# Fitting a helical minibinder to ribosomal protein uL10

The starting design is a 79-residue minibinder with four helices, set against a largely helical stretch of its target, large ribosomal subunit protein uL10 from candidate phyla bacteria. All structures and binding changes described here are computer predictions, not lab measurements.

Target sequence: MPKTKEQKKEIINDLSQKITRLKSAVLIDFTGCAAKDIFELRAQLKKADCLLQVVKKKLLEKVLQNYQKNQWLEKIQDIKGPMALVLGFGEEIAPSKIIYDFAQKNEKLKILGGILTDSFLEKELVMELAKLPSKPELIARLLSSMQAPISNFVYVLNGNIKGLVTILSKIKS

Starting design: MPKELELEGYLVLAKLSDAIGDPKEFNKAMKELMKVVEKMAKYAPASIVHEYVERLENAKSPGDQAMTLVMMVDEMLNL

A model of the two together, with the target as the first chain:
């Protein structure tokens, strides 16, 4: 059934509110994926404070025009075929990780790109971000690796650390 | 903290982790980390910044300084 002018306005307003609060998004095409698998994907996304939303491209374009993000708009206009948004409100790379893992099990899912920190990301970069360890895992790796062997070749700090310390002290004086 | 700066911090940590076996790339990433620390410190509570300044001043080796900077970024990302 065609949507009324008032229904389109409500969709635009709702999507606009989500766009203003999102931390990241992934654009996908899940045509051909089994409905059972998409239902489970929605559940996994909800657990990570993410949301899968099917949206017509033209409605998304109208929202993005109000958002004044012409680089997103240009890239999204080049995308052909059906499109859905995976909106992330929690950890920045959570949508990318969940969708990447889902895509490994579902060959028909296509990653079309992403949005992070007001920048459009090509699908290749979305996939690279999906492979990154979590923030706690990165910190654990770094701290465990910064034992005696690392100390022998970290030389940039010898001449620069005092300058940084001075700057930090002045910021909070 | 701006979302862009929060991401910048995360990506520099990832770059640093990937560079552990490569002294040239590790020092390049560490220079980027120092710039990120300066930016992020403007958004952190004074008590946290002063604690890490003291730890940096008392650090006994470049490795201890690097570890302290990593820990500082981690704490500021969790605010």
């Amino acid at each position: 059934m065609p949507k009324t002018k008032e229904q389109k306005k409500e969709i635009i307003n709702d999507l606009s509110q989500k766009i203003t609060r999102l931390k990241s998004a992934v654009l996908i095409d899940f045509t051909g994926c089994a409905a059972k698998d998409i239902f489970e994907l929605r559940a996994q996304l909800k657990k990570a404070d993410c949301l899968l939303q099917v949206v017509k491209k033209k409605l998304l374009e109208k929202v993005l025009q109000n958002y004044q993000k012409n680089q997103w708009l240009e890239k999204i206009q080049d995308i052909k075929g059906p499109m859905a948004l995976v909106l992330g409100f929690g950890e920045e790379i959570a949508p990318s990780k969940i969708i990447y893992d889902f895509a490994q099990k579902n060959e028909k899912l296509k990653i079309l790109g992403g949005i992070l920190t007001d920048s459009f990301l090509e699908k290749e970069l979305v996939m690279e971000l999906a492979k990154l360890p979590s923030k706690p895992e990165l910190i654990a790796r770094l701290l465990s690796s910064m034992q005696a062997p690392i100390s022998n070749f970290v030389y940039v700090l010898n001449g620069n650390i005092k300058g940084l310390v001075t700057i930090l002290s002045k910021i909070k004086s | 903290m701006p979302k862009e700066l929060e991401l910048e911090g995360y990506l520099v940590l990832a770059k640093l982790s990937d560079a552990i076996g490569d002294p040239k790339e590790f020092n390049k990433a560490m220079k980027e980390l120092m710039k990120v620390v300066e930016k992020m410190a403007k958004y952190a509570p004074a008590s946290i910044v002063h604690e890490y300044v003291e730890r940096l001043e008392n650090a006994k080796s470049p490795g201890d300084q690097a570890m302290t900077l990593v820990m500082m970024v981690d704490e500021m990302l969790n605010l």

The binder's first helix lies along a run of target leucines, including Leu116, Leu129, Leu132 and Leu142. Its second follows the target from Met146 to Lys172, its third meets target Ile161, Val165 and Leu168, and its fourth covers target Ile139, Leu143 and Met146. Most of this interface is hydrophobic.

Each variant is made from the best design so far, called the template, and compared with it.

## 1. Valine 49 to glutamate, glutamate 57 to tryptophan

Both edits fall in helix 3, where Val49 rests against target Leu168 and Lys172, and Glu57 against target Val165. The variant underperforms in silico. It cannot be placed reliably on the target, so any explanation is an inference: a charge beside Leu168 may be costly, or the tryptophan may fit poorly.

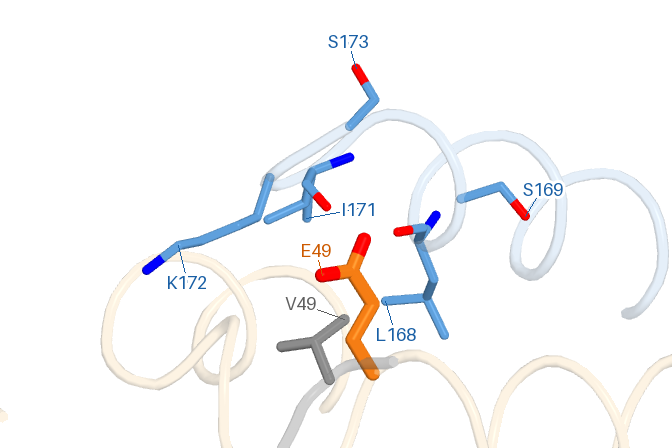
Valine 49 to glutamate near target Leu168 and Lys172, with the old side chain gray, the new one orange and target residues blue. Each close-up shows one of several predicted models, with close polar atoms joined by dashes; the description keeps to bonds found in a majority of the models.

## 2. Glutamate 6 to lysine, methionine 67 to glutamate

Glu6 in helix 1 sits near the like charge of target Glu92, while Met67 in helix 4 touches target Leu143 and Met146. Predicted binding is about the same, and the template stays. Lys6 only grazes Glu92, and Glu67 keeps both of methionine's partners. Relief of repulsion might offset a charge on a greasy patch, or neither edit may matter much in this pose.

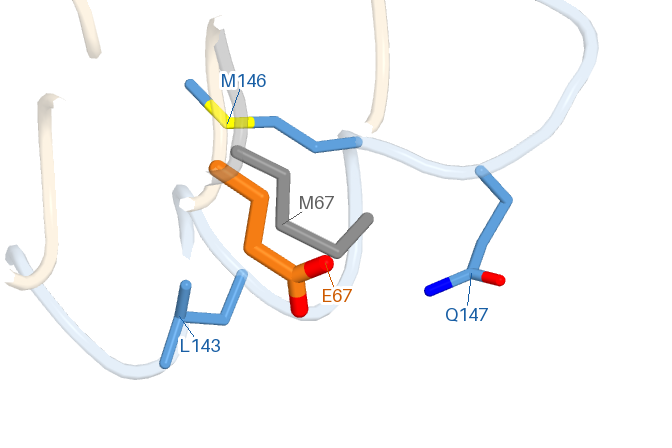
Methionine 67 to glutamate beside target Leu143, Met146 and Gln147.

## 3. Glutamine 65 to leucine, alanine 66 to leucine

These helix 4 neighbours touch target Ile161 and Met146, respectively. Changing both brings a predicted loss, with no dependable pose to inspect. Leucine suits such hydrophobic partners chemically, but the space occupied by little Ala66 may be too tight for it.

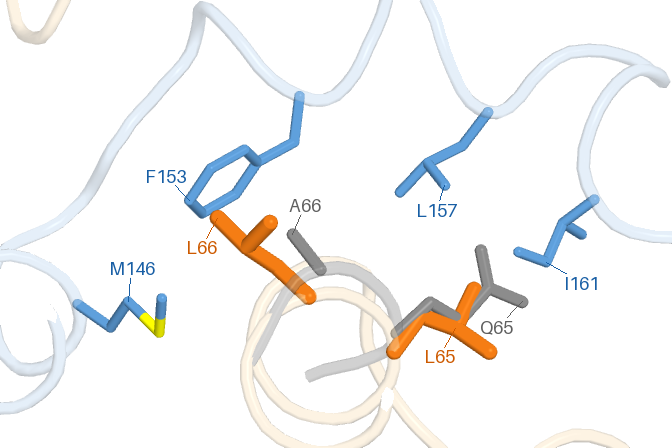
Glutamine 65 and alanine 66 to leucine, with target Met146, Leu157 and Ile161.

## 4. Valine 37 to arginine, leucine 56 to phenylalanine

Val37 in helix 2 meets target Leu168, and Leu56 in helix 3 lies against target Ile161 and Val165. The predicted loss is large, and the binder's placement becomes uncertain. Arginine may bury a charge on this nonpolar face, while a rigid ring at 56 could crowd it.

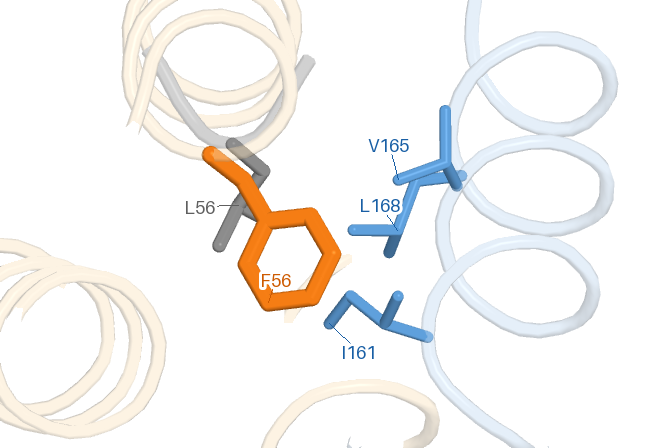
Leucine 56 to phenylalanine, laid onto the template's pose beside target Ile161, Val165 and Leu168.

## 5. Lysine 24 to glutamate, serine 61 to alanine

Lys24 in helix 2 just brushes target Tyr155, as does the loop residue Ser61 with target Ser151. The variant comes out level in silico and is not kept.

Glu24 remains marginal, and Ala61 finds no lasting partner. Binder Gly63 loses its backbone hydrogen bond to Ser151, while binder Leu69 picks up target Ile161. These small changes may balance out.

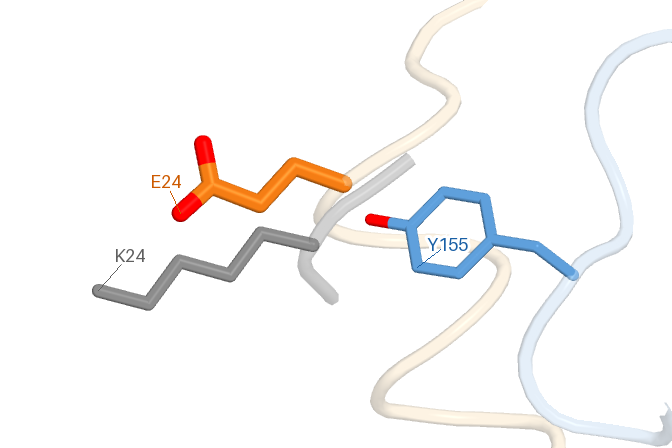
Lysine 24 to glutamate next to target Tyr155.

## 6. Leucine 7 to lysine, alanine 44 to serine

Leu7 in helix 1 leans on target Leu116, and Ala44, in a loop, makes a backbone hydrogen bond to target Lys172. This pair underperforms badly in silico and yields no trustworthy pose. Serine could in principle keep a backbone bond, so suspicion falls more on trading a hydrophobic contact for a charge at 7.

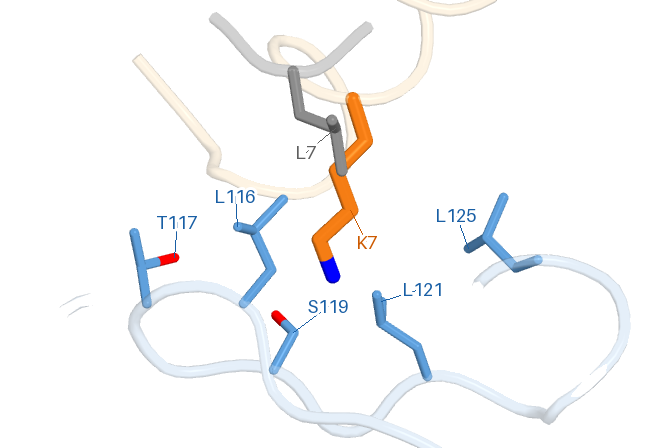
Leucine 7 to lysine among target Leu116, Leu121 and Leu125.

## 7. Lysine 3 to tryptophan, isoleucine 20 to tryptophan

At one end of helix 1, Lys3 scarcely reaches target Thr117. At the other, Ile20 nestles against target Leu142 and Ser145. The result is a predicted loss. The new contacts are uncertain, but tryptophan may be too bulky for the site that isoleucine fills.

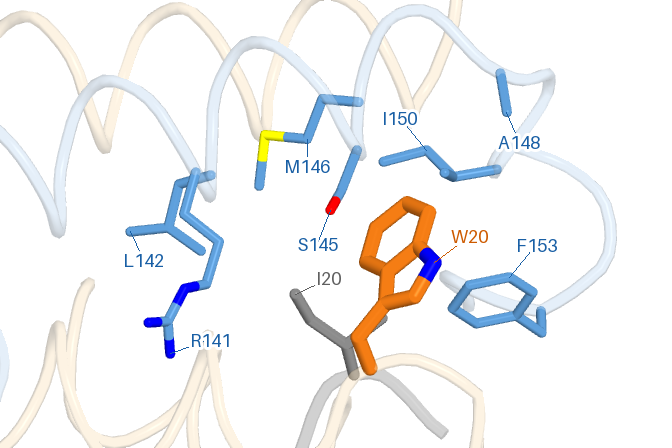
Isoleucine 20 to tryptophan near target Leu142, Ser145 and Phe153.

## 8. Lysine 3 to leucine, valine 70 to threonine

Lys3 has only its glancing contact with target Thr117, whereas Val70 in helix 4 sits against target Leu142 and Met146. The variant underperforms in silico, without a clear binding pose. Threonine is shaped like valine but carries a hydroxyl, which may go unsatisfied between nonpolar partners. The two edits' effects cannot be separated here.

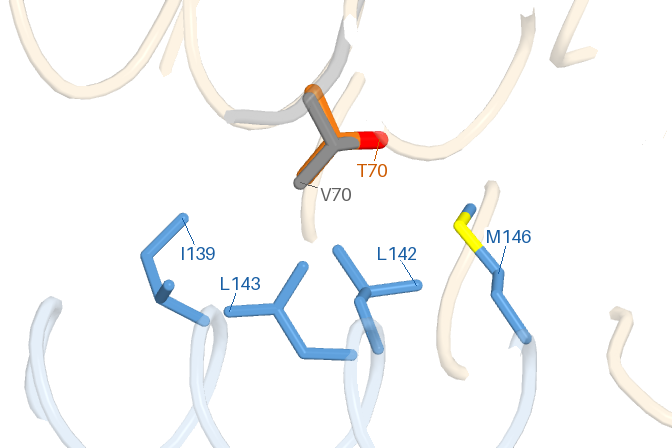
Valine 70 to threonine facing target Leu142, Leu143 and Met146.

## 9. Lysine 31 to isoleucine, alanine 41 to leucine

In helix 2, Lys31 touches target Val156, and the backbone of Ala41 hydrogen-bonds to target Lys172. A predicted loss follows, and the complex is too uncertain to read. Perhaps a larger side chain at 41 prevents the close approach that the backbone bond needs.

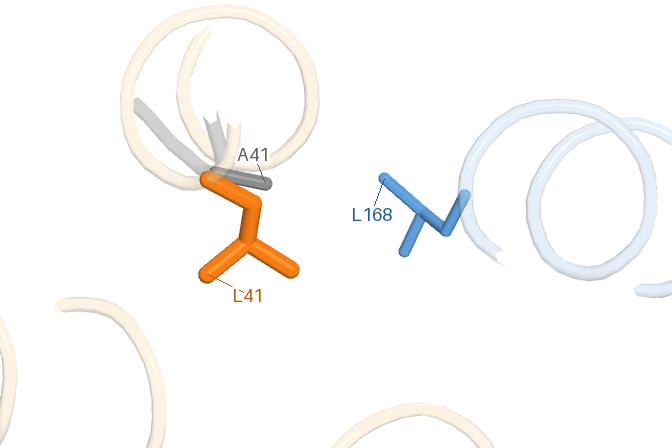
Alanine 41 to leucine beside target Leu168.

## 10. Leucine 13 to valine, histidine 50 to tyrosine

Leu13 in helix 1 contacts target Ile139 and Leu142. His50 in helix 3 lies against target Lys172 and hydrogen-bonds to its backbone. In silico, the variant underperforms the template, and no reliable arrangement emerges. Valine's shorter reach and weaker taste for helices could be responsible, as could tyrosine's bulk.

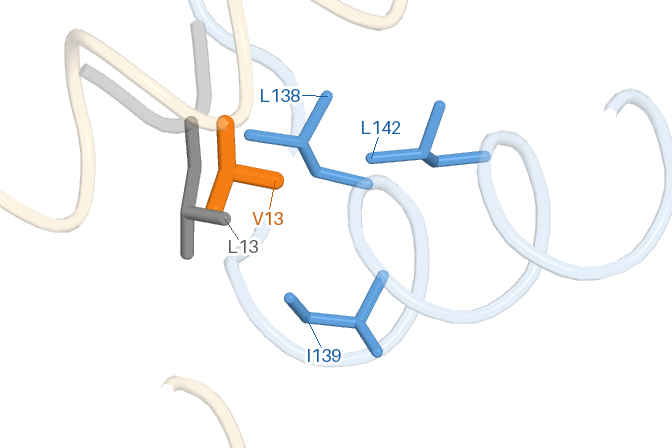
Leucine 13 to valine with target Leu138, Ile139 and Leu142.

## 11. Glycine 9 to leucine, methionine 72 to phenylalanine

Gly9 in helix 1 has no consistent target partner, and Met72 in helix 4 touches target Leu168. The predicted gain is large, and this variant becomes the template.

Leu9 only skims target Leu138 and Phe72 stays on Leu168, but the binder shifts as a whole. Its Lys3 now meets target Glu92, Leu116 and Leu132, and its Glu6 escapes the like charge of Glu92. Binder Tyr10 gives up target Ile93 and a hydrogen bond to the backbone of target Pro133.

Contacts at the edited sites explain little. Replacing flexible glycine may steady helix 1, and the aromatic ring may reseat helix 4, but neither edit can claim the gain alone.

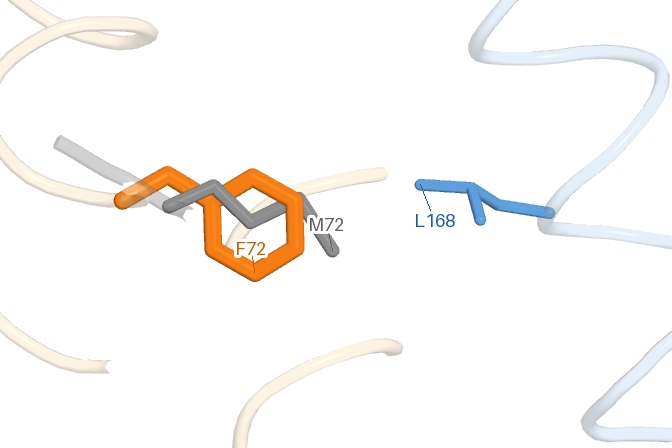
Methionine 72 to phenylalanine against target Leu168.

## 12. Leucine 13 to glutamine, histidine 50 to asparagine

In the new template, Leu13 meets target Leu138 and Leu142, while His50 hardly reaches target Lys172. The prediction is essentially unchanged, so neither edit is kept. Gln13 retains both leucines, adds target Arg141 and hydrogen-bonds to target Ser145, while Asn50 stays peripheral. Glutamine seems long enough to preserve the packing while finding a partner for its polar tip.

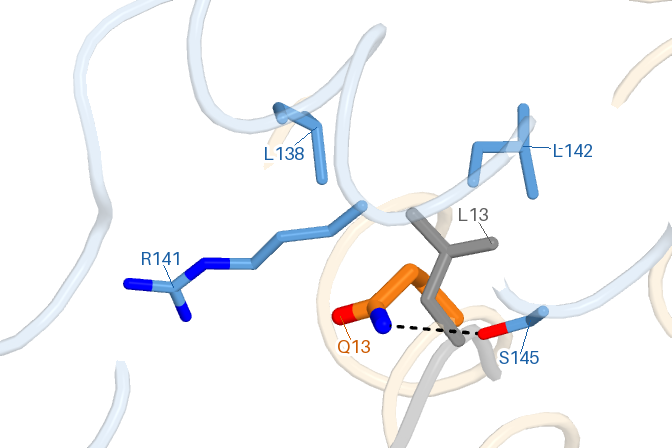
Leucine 13 to glutamine with target Leu138, Arg141, Leu142 and Ser145.

## 13. Leucine 56 to methionine, glutamine 65 to leucine

Leu56 touches target Ile161 and Val165. Gln65 lies on target Leu157 and hydrogen-bonds to target Asn158. The variant roughly ties in silico, leaving the template in place. Met56 keeps only Val165, while Leu65 contacts target Asn158, Ile161 and Lys162. New packing, including binder Val53 against target Ser169, may make up for the lost bond.

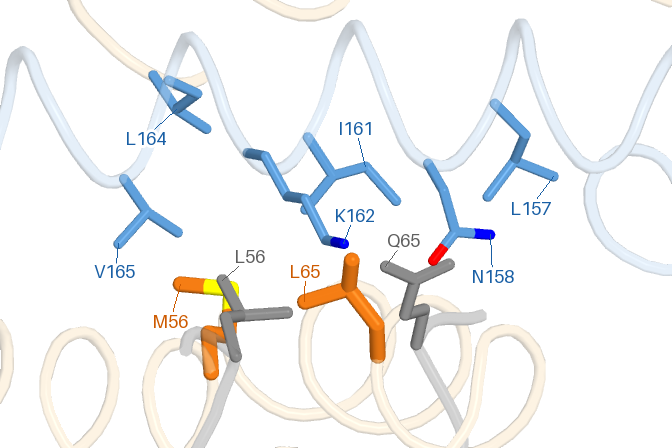
Glutamine 65 to leucine and leucine 56 to methionine along target Asn158, Ile161 and Val165.

## 14. Lysine 3 to alanine, glutamate 6 to leucine

Lys3 spans target Glu92, Leu116 and Leu132. Glu6 also touches Leu132 and forms a salt bridge with target Lys135. Together the edits cause a large predicted loss and leave the pose in doubt. Alanine lacks lysine's reach and leucine cannot pair with a charge, so this end of helix 1 plausibly loses two anchors.

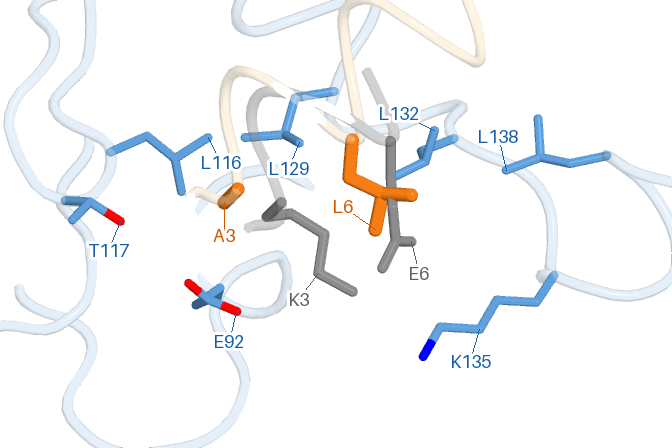
Lysine 3 to alanine and glutamate 6 to leucine, laid onto the template's pose near target Glu92, Leu116, Leu132 and Lys135.

## 15. Glutamate 4 to glutamine, leucine 11 to phenylalanine

Along helix 1, Glu4 rests on target Leu116 and Leu11 on target Glu128. The variant underperforms in silico. Gln4 trades its contact for a hydrogen bond to target Ser119, Phe11 adds target Leu125, and binder Lys3 loses target Leu132. The lost packing may outweigh the additions, though the contacts give no clear explanation.

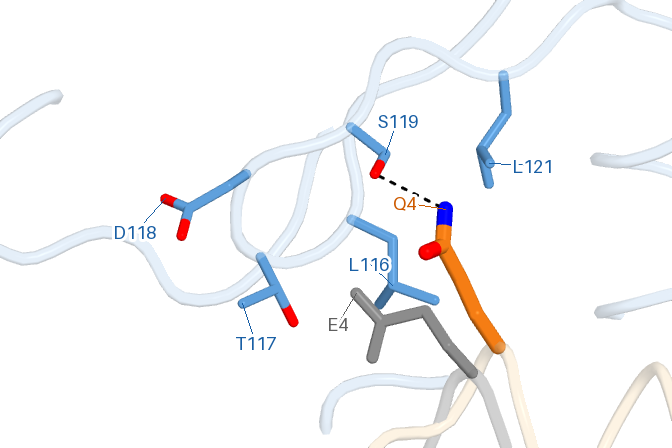
Glutamate 4 to glutamine near target Leu116 and Ser119.

## 16. Glutamate 6 to aspartate, glutamate 57 to lysine

Glu6 holds target Leu132 and Lys135, while Glu57 lies against target Val165. The outcome is a large predicted loss.

Asp6 keeps the salt bridge but leaves Leu132 and sits near the negative charge of target Glu92. Lys57 still touches Val165. The pose shifts, restoring binder Tyr10's original contacts and pulling binder Lys3 and Glu4 off target Leu116. Glutamate's extra carbon may be needed for the template's pose, although the charge reversal at 57 could contribute.

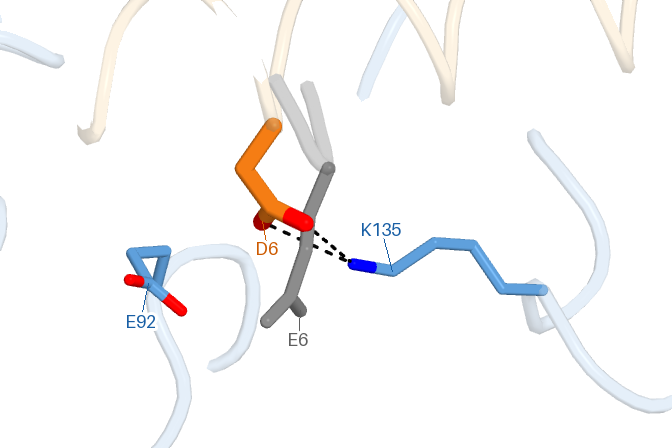
Glutamate 6 to aspartate near target Glu92 and Lys135, with the old binder laid onto the new pose.

## 17. Glutamate 6 to leucine, phenylalanine 26 to methionine

Glu6 pairs with target Lys135, and Phe26 in helix 2 presses against target Phe153 and Val156. This variant underperforms by a wide margin in silico. Leu6 keeps target Leu132 but has no salt bridge, while Met26 retains both partners and adds target Asn152. Binder Lys3, Leu7 and Leu16 all shed contacts, suggesting a loosened helix 1, though losing the aromatic ring may also matter.

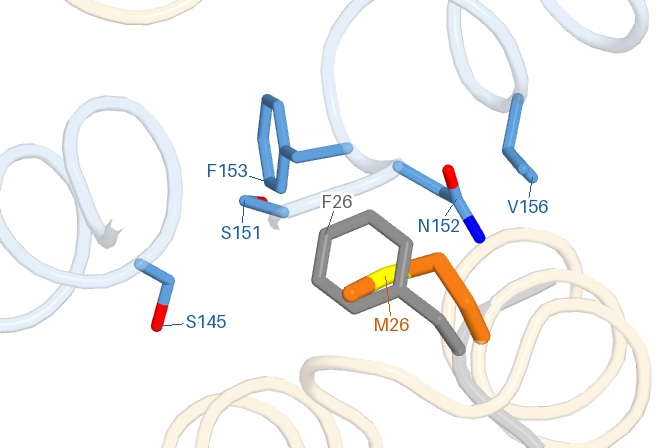
Phenylalanine 26 to methionine beside target Asn152, Phe153 and Val156.

## 18. Lysine 3 to leucine, alanine 14 to lysine

Lys3 contacts target Glu92, Leu116 and Leu132, while Ala14, further along helix 1, has no stable partner in this template. The variant outperforms it in silico, and both edits are kept.

Leu3 settles among target Glu92, Ile93, Leu116 and Leu129, and Lys14 forms a salt bridge with target Glu128. Binder Phe26 also gains target Ile150. A nonpolar residue in a mostly nonpolar site and a new charge pair could each help. Leu3 also appeared in variant 8, whose loss may therefore reflect Thr70 or the earlier pose.

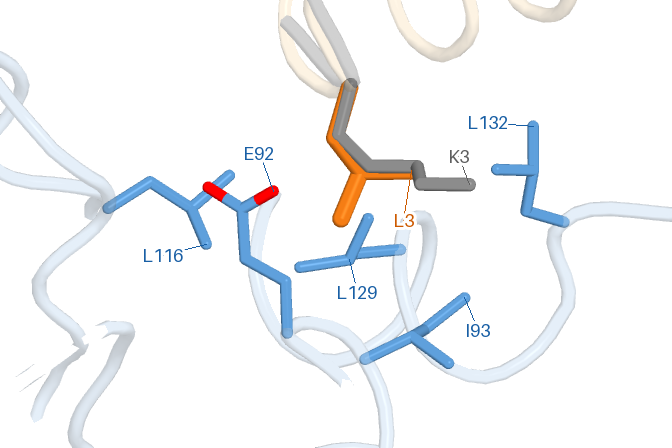
Lysine 3 to leucine among target Glu92, Ile93, Leu116, Leu129 and Leu132.

## The final design and what the target wants

Variant 18 is the best design overall, with a large predicted gain over the start and a confidently modelled interface. It carries lysine 3 to leucine, glycine 9 to leucine, alanine 14 to lysine and methionine 72 to phenylalanine.

Final sequence: MPLELELELYLVLKKLSDAIGDPKEFNKAMKELMKVVEKMAKYAPASIVHEYVERLENAKSPGDQAMTLVMFVDEMLNL

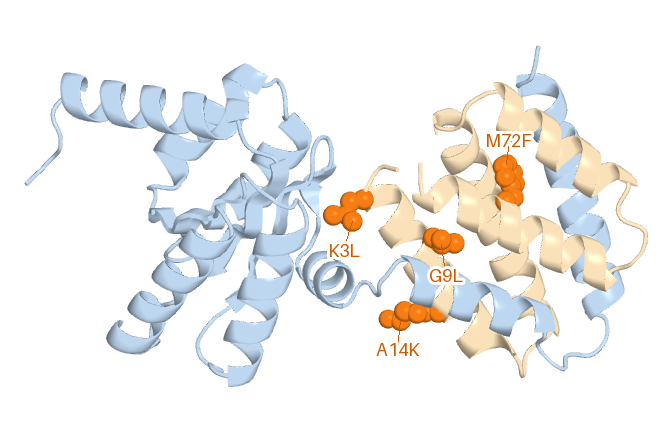
The final complex, with the target pale blue, the binder pale orange and side chains that differ from the start as orange spheres.

The predictions favor a broad hydrophobic face with well-matched side chain sizes. Binder Phe26 meets target Ile150 and Phe153, and binder Val70 covers target Leu142 and Leu143. The binder's Val37, Leu56 and Phe72 line the target helix from Ile161 to Leu168.

On helix 1, they favor leucines at 3 and 7 for the patch around target Leu129, and a helix-forming residue at 9, which arrived together with Phe72. Charges belong where they have partners: binder Glu6 with target Lys135, and binder Lys14 with target Glu128. Once the Glu6 bridge forms, every variant replacing that glutamate suffers a large predicted loss, even with aspartate. There is more latitude at 13 and 65, where either leucine or glutamine appears acceptable.

Because the edits came in pairs, the warnings are tentative. The predictions argue against charges at binder positions 7, 37 and 49, a hydroxyl at 70, and extra bulk at 20, 41, 56 and 66. Greasy as this target is, a larger hydrophobic side chain seems to help only where there is room for it.